Engineer: The target is thioredoxin from unclassified Methanosarcinaceae, with the sequence MSLELIDFSATWCGPCRMQKPILDELEKKYADKVNFRVVDIDELPDMARAFNIHAVPTLVVLVDGKEVSRFVGVSSKEKLETEIGKYL

The starting minibinder is NLREVELRASARMTQIRQVQRDHPDRAREARRIFDELKAAMAAESPEAADAFFRLSRFVYEREDEPLFAELAEILEEFAPLVDRVNRLRAQ

Predicted structure:
């Protein structure tokens, strides 16, 4: 089973900068169980389109490559931990 | 509440125009993109996401100005509303 959290982000996005330290904390705690990835929507626009990304930041949780949930806007550590915990 | 967030954004852009007279084009451009966003949201058009990204980029690049920083906070409330409209249209 693979568990991945993708952060769809942009360099110009202020809220994305607020989200990053939260994801850094989660990565320190869960890196052996969750694959964390950042996708810049300007650098990889085809990927952003494939996931129907309409705002940044958007966090997408994938289990075995399939989206199981997403979070639009800055999301708290607690909310994200609750969601990833469902699949640990 | 889309209408409430739209009214707050519009009022903030008016305030920016009144306070920052040395940069009148900034308030006009923000309002122009915002009007595109409002029209696309009302039409439930996929162009809403593009307009929202353009407005967000314009505003977030100017966050060092206090009123633009406050407008950026209002835009964070817009993001899930834009996402909801475009996801419903994709179904």

Analyst: Every structure and binding effect discussed here is inferred by computation, not observed in an experiment.

Engineer: Round 1 edits the binder with D25E+F34L+E73R+N86I. N86, on helix 4, rests against the target's H54, and the others have no steady contact. What happens?

Analyst: This is predicted to strengthen binding greatly, and it becomes the parent sequence. I86 still meets H54. The binder's P80 now touches the target's V72, while its D83 and R87 hydrogen-bond to H54 and the N52 backbone, respectively. The binder's E63 loses its salt bridge to the target's R17. Nonpolar isoleucine may suit the histidine ring better, but no edit is tested alone.

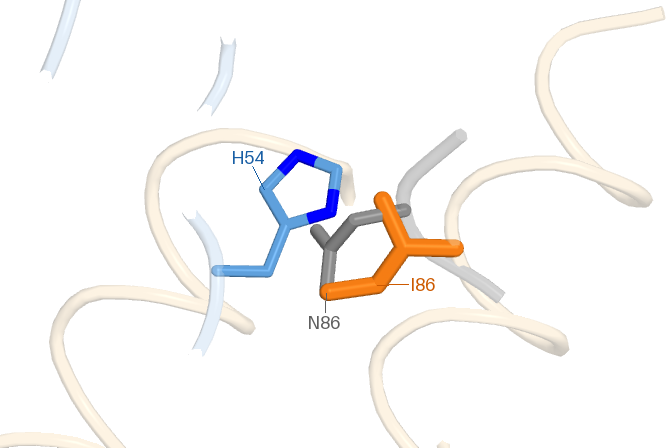
N86I beside the target's H54, with the old side chain gray, the new one orange and target residues blue. The close-ups each come from a single predicted structure, whose polar contacts are dashed; the text follows the consensus of the predictions, so the two can differ.

Engineer: Round 2 is A49S+E76D. A49, on helix 3, touches the target's H54, and E76, on helix 4, touches its P15.

Analyst: Predicted binding strengthens, so both edits join the parent sequence. S49 keeps the contact with H54 and adds a hydrogen bond, while the shorter D76 only grazes P15. The binder's D83 and R87 lose their recent hydrogen bonds. Serine's small hydroxyl plausibly suits the histidine, though either edit could be responsible.

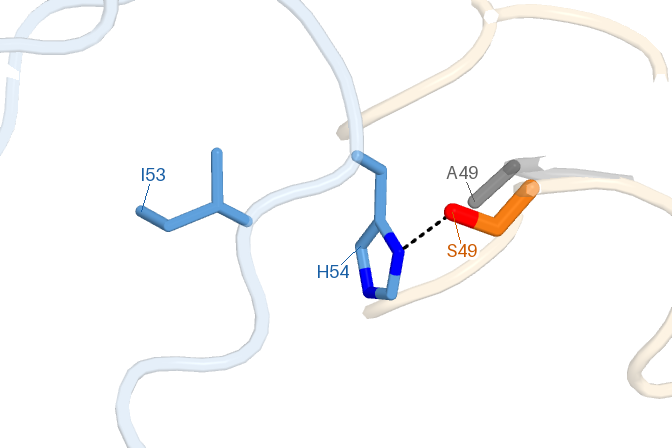
A49S with the target's I53 and H54.

Engineer: Round 3 is S49E+Y60L. S49 has that hydrogen bond, and Y60, also on helix 3, lies against the target's W12, C13 and P15.

Analyst: The pair is predicted to weaken binding sharply, and the parent sequence stays. No reliable bound arrangement emerges. Leucine may fail to cover the surface that tyrosine's ring spans, or glutamate may be too long beside H54.

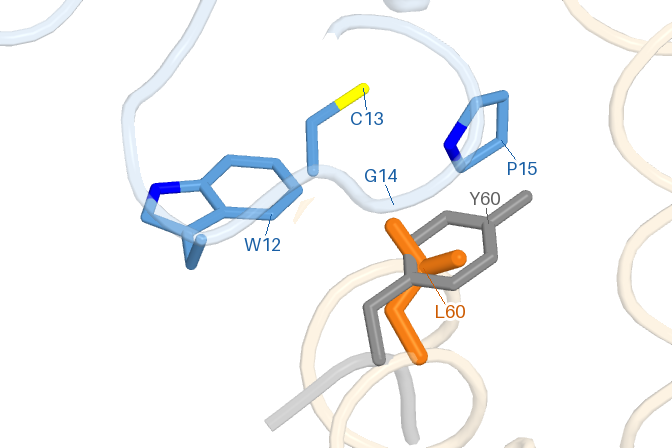
Y60L overlaid on the parent sequence's pose, with the target's W12, C13, G14 and P15.

Engineer: What about S49G+P80A in round 4? S49 bonds to the target's H54, and P80, on helix 4, contacts its V72.

Analyst: Binding is predicted to weaken, so neither is kept. G49 hardly reaches H54, while A80 still meets V72. The binder's D76 gains contacts with the target's P15 and G73 and a hydrogen bond to the V74 backbone. Losing serine's bond may outweigh those gains, and glycine can also loosen a helix.

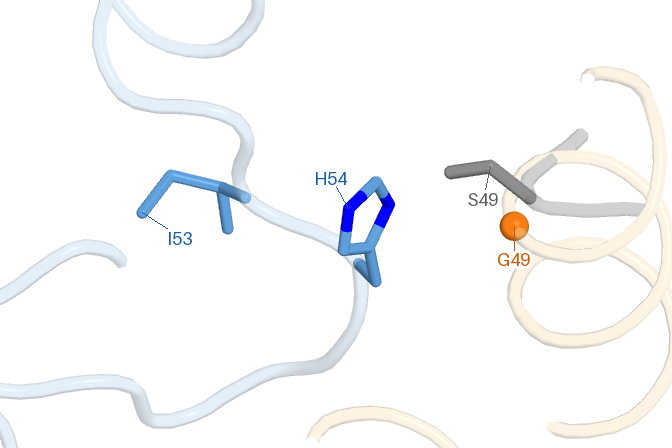
S49G with the target's I53 and H54.

Engineer: Round 5 is R57Q+Y60M+D83N+R87E. On helix 3, R57 touches the target's W12, and Y60 covers W12, C13 and P15. On helix 4, D83 meets the target's V72, and R87 meets H54 and the similarly charged R70.

Analyst: A large weakening of binding is predicted, and the edits are dropped. The binder has no dependable placement. Glutamate ought to suit R70's positive charge, but any benefit may be swamped by replacing both the arginine and the aromatic ring beside W12.

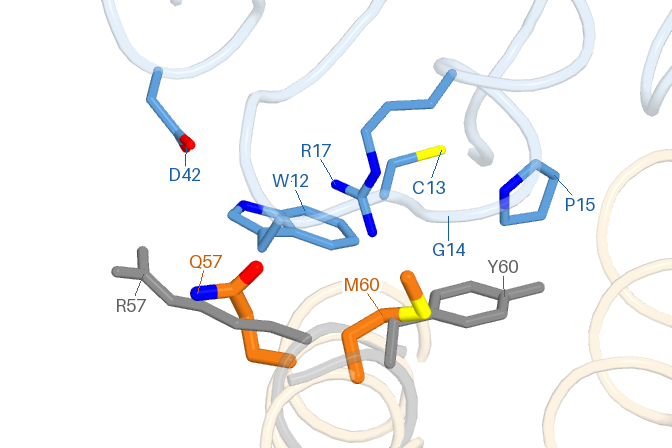
Y60M and R57Q overlaid on the parent sequence's pose, near the target's W12, C13, P15 and D42.

Engineer: Round 6 is R8E+P80Y+R84L+R87A. P80 touches the target's V72, and R87 its H54 and R70. R8 and R84 make no lasting contact.

Analyst: These are predicted to weaken binding considerably and are discarded. Y80 only brushes V72, and E8, L84 and A87 have no steady partners. The binder's E61 reaches the target's W12, and its D76 reaches P15 and the V74 backbone. Tyrosine may fit poorly at 80, or R87's packing may be worth more than its charge repulsion costs.

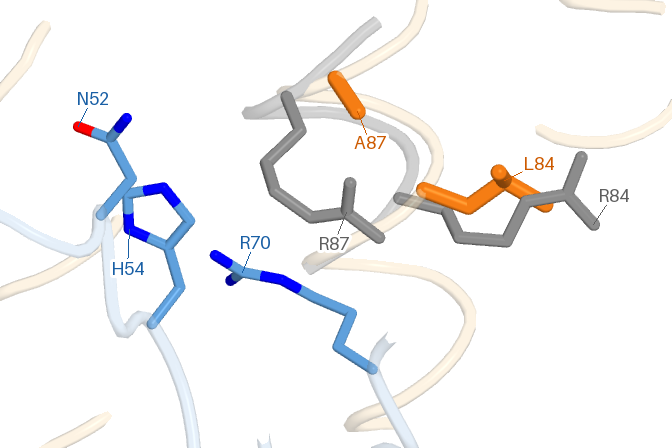
R87A and R84L with the target's N52, H54 and R70.

Engineer: Round 7 is S49A+R57I+A79S+D83V. S49 bonds to the target's H54, R57 lies on W12, A79 skims A55 and V72, and D83 contacts V72.

Analyst: Predicted binding is much weaker, with no trustworthy pose, so the parent sequence stands. Alanine at 49 was compatible with a bound pose earlier, which shifts suspicion to the other edits. Branched isoleucine, for instance, may not lie along tryptophan as arginine can.

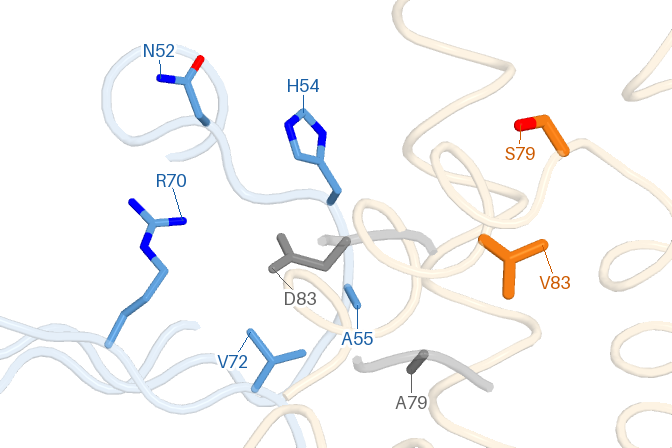
A79S and D83V overlaid on the parent sequence's pose, near the target's H54, A55, R70 and V72.

Engineer: Round 8 is F53P+I86A. The binder's F53, on helix 3, nestles among the target's W12, I41, I53, H54, A55 and V56. I86 touches H54.

Analyst: The change is predicted to weaken binding severely and is set aside. P53 retains only H54, which A86 also touches. The binder's S49 and R87 lose H54, although its D83 and R87 form salt bridges with the target's R70 and E67, respectively. Proline probably leaves a largely hydrophobic pocket unfilled and may distort the helix.

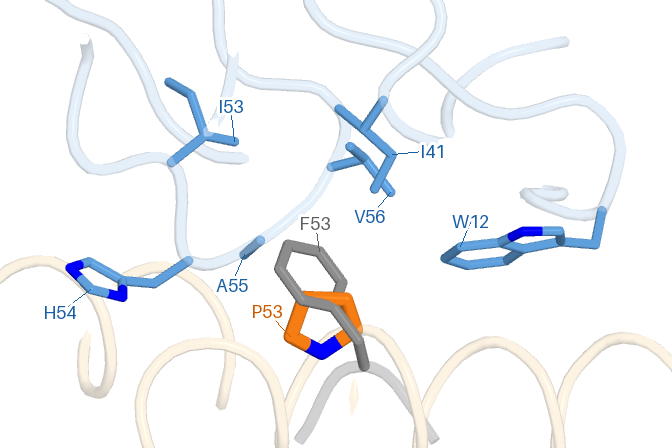
F53P with the target's W12, I41, I53, H54, A55 and V56.

Engineer: Round 9 is S56I+R57L. Both binder residues sit on helix 3 against the target's W12.

Analyst: Together they are predicted to weaken binding greatly, and neither is retained. The complex has no convincing pose. Hydrophobicity alone seems insufficient beside this tryptophan: isoleucine may crowd serine's small space, and leucine lacks arginine's reach and charge.

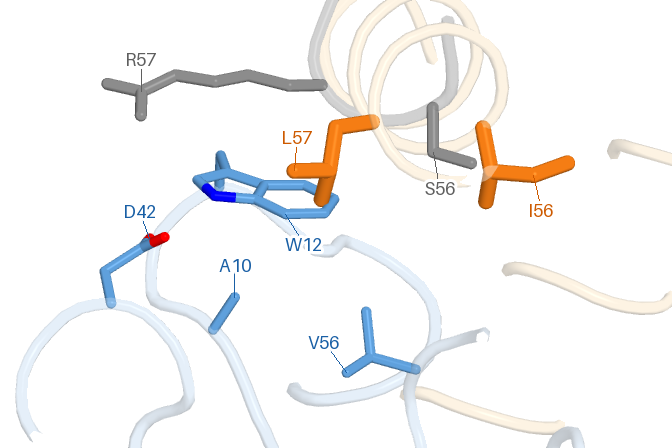
S56I and R57L overlaid on the parent sequence's pose, with the target's A10, W12, D42 and V56.

Engineer: Round 10 is S49G+Y60M+P80I+D83A. S49 bonds to the target's H54, Y60 spans W12, C13 and P15, and P80 and D83 touch V72.

Analyst: The predictions show far weaker binding, so the parent sequence remains. The binder's position is unresolved. G49 still allowed a pose in round 4, which suggests the others matter here, perhaps because flexible methionine cannot replace a flat ring.

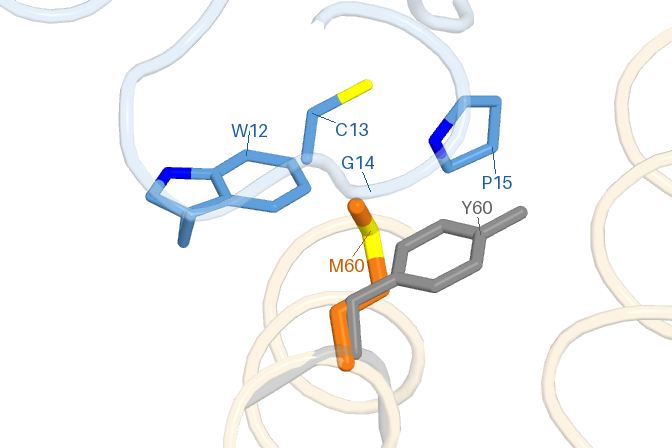
Y60M overlaid on the parent sequence's pose, with the target's W12, C13, G14 and P15.

Engineer: And R57G+Y60L in round 11? Both old residues contact the target's W12, with Y60 extending to C13 and P15.

Analyst: This is predicted to weaken binding heavily and is not carried forward. No credible pose forms. Removing one side chain and shrinking the other likely strips away much of the packing around W12.

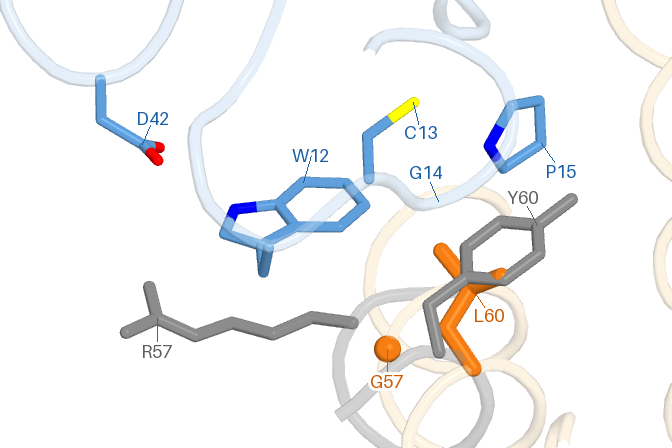
Y60L and R57G overlaid on the parent sequence's pose, near the target's W12, C13, P15 and D42.

Engineer: Round 12 is V5L+Q20V. Both sit on helix 1, with no steady target contact.

Analyst: They are predicted to strengthen binding and enter the parent sequence. Neither new residue contacts the target steadily, but the binder's E61 now rests on the target's W12. That contact also appeared in round 6, so it doesn't readily explain the gain. An indirect effect through the binder's fold is possible.

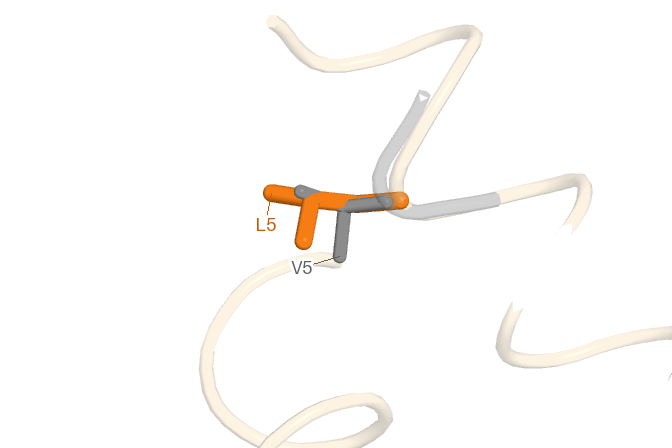
V5L, with no target residue close enough to be drawn.

Engineer: Round 13 is R57M+R87D. R57 lies against the target's W12, and R87 against its H54 and R70.

Analyst: Modelled binding weakens steeply, and both edits are dropped. The binder cannot be placed with confidence. Methionine keeps a long side chain but loses the positive charge that can favor an aromatic ring. Aspartate complements R70's charge but may be too short to preserve the packing.

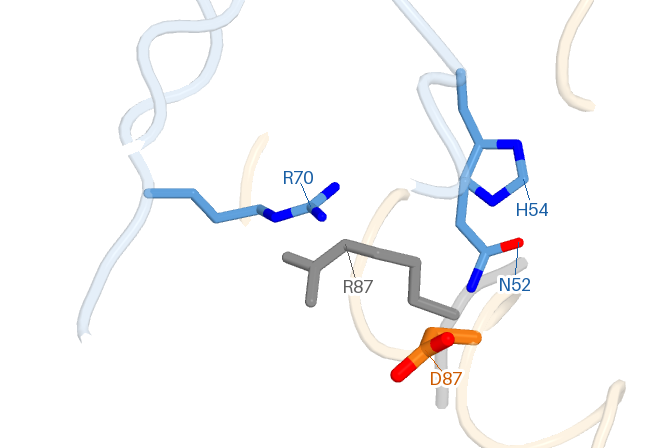
R87D with the target's N52, H54 and R70.

Engineer: Round 14 is F53Y+R57M+E63H+P80V. F53 fills the pocket between the target's W12, I41 and residues 53 to 56. R57 touches W12, the loop residue E63 grazes the target's G14 and R17, and P80 meets V72.

Analyst: The set is predicted to weaken binding markedly, leaving the parent sequence unchanged. There is no reliable pose. Tyrosine's hydroxyl may be unwelcome in that pocket, but R57M also featured in the previous round, so tyrosine cannot be singled out.

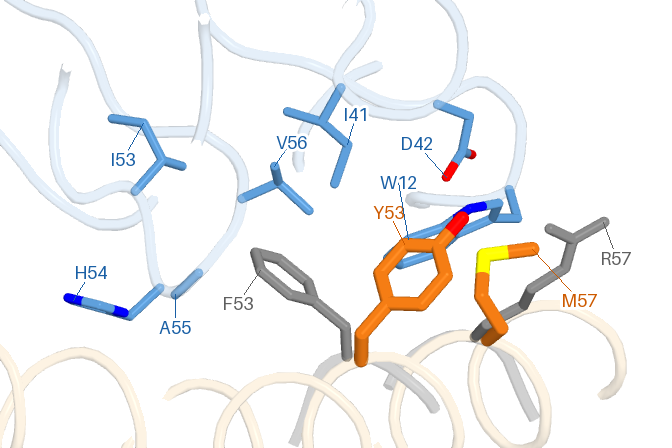
F53Y and R57M overlaid on the parent sequence's pose, near the target's W12, I41, D42, H54 and V56.

Engineer: Round 15 is F53D+D83L. F53 occupies that same pocket, and D83 rests on the target's V72.

Analyst: Expected binding is far weaker, so these are discarded. No well-defined complex results. Burying a short, charged aspartate among nonpolar groups is the likelier cause, though leucine at 83 may contribute.

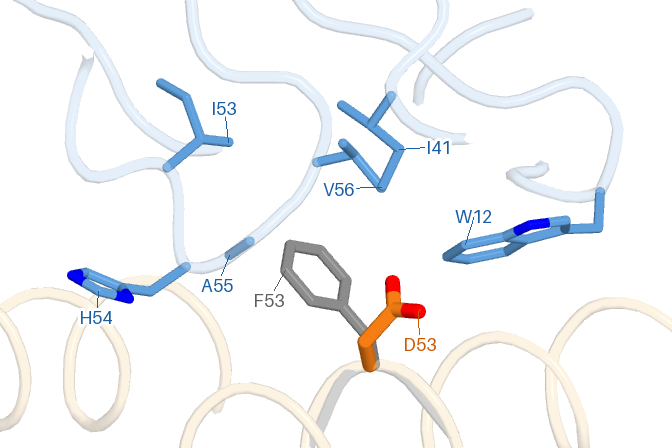
F53D overlaid on the parent sequence's pose, with the target's W12, I41, I53, H54, A55 and V56.

Engineer: Round 16 is S56V+R57M+E63W+A79F. S56 and R57 touch the target's W12, E63 skims its G14 and R17, and A79 skims its A55 and V72.

Analyst: The combination is predicted to weaken binding substantially and is not adopted. The pose is again uncertain. Larger side chains at binder positions 56 and 79 may crowd the interface, and R57 is missing once more.

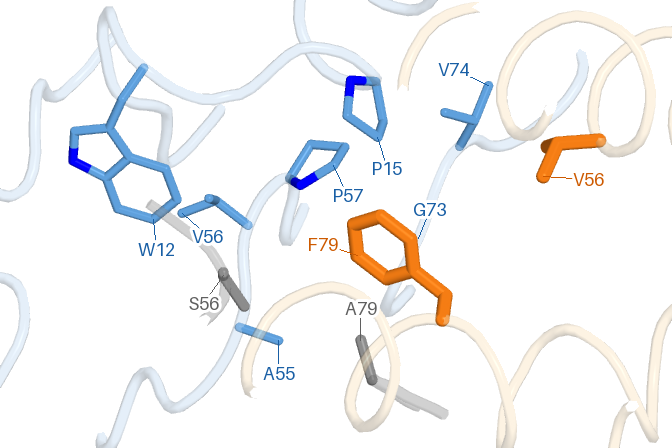
A79F and S56V near the target's W12, P15, A55, V56 and V74.

Engineer: Which design comes out best overall?

Analyst: The parent sequence from round 12, which carries V5L+Q20V+D25E+F34L+A49S+E73R+E76D+N86I. It has a confidently modelled interface and is predicted to bind far more strongly than the start. Its sequence is NLRELELRASARMTQIRQVVRDHPERAREARRILDELKAAMAAESPEASDAFFRLSRFVYEREDEPLFAELARILDEFAPLVDRVIRLRAQ

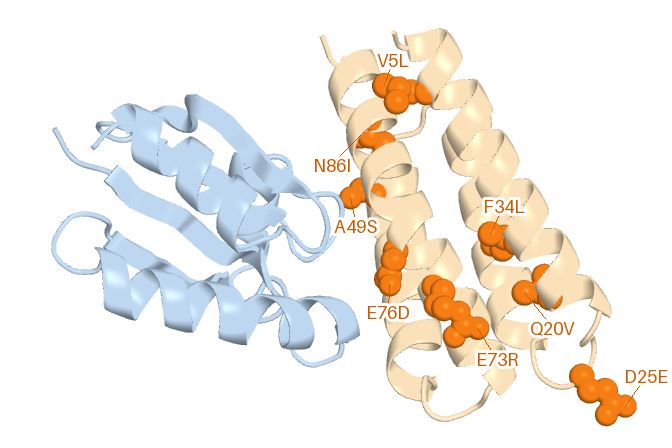
The whole final complex, with the target pale blue, the binder pale orange and side chains that differ from the start as orange spheres.

Engineer: What does this target want from a binder?

Analyst: The predictions favor a helix 3 that places phenylalanine at 53 in the largely hydrophobic pocket, with F52 against the target's A55. Around the target's W12, they favor a small serine at 56, arginine at 57 and tyrosine at 60, whose ring also covers C13 and P15. The target's H54 appears to suit a small hydrogen-bonding serine at 49 and a nonpolar isoleucine at 86. On helix 4, P80 and D83 meet the target's V72, and R87 packs against H54 and R70.

The predictions disfavor replacing the binder's F53, R57 or Y60, adding bulk at 56, 79 or 80, and trading R87's packing for a better charge match. Since every round combines edits, each of these preferences for a single position remains an inference.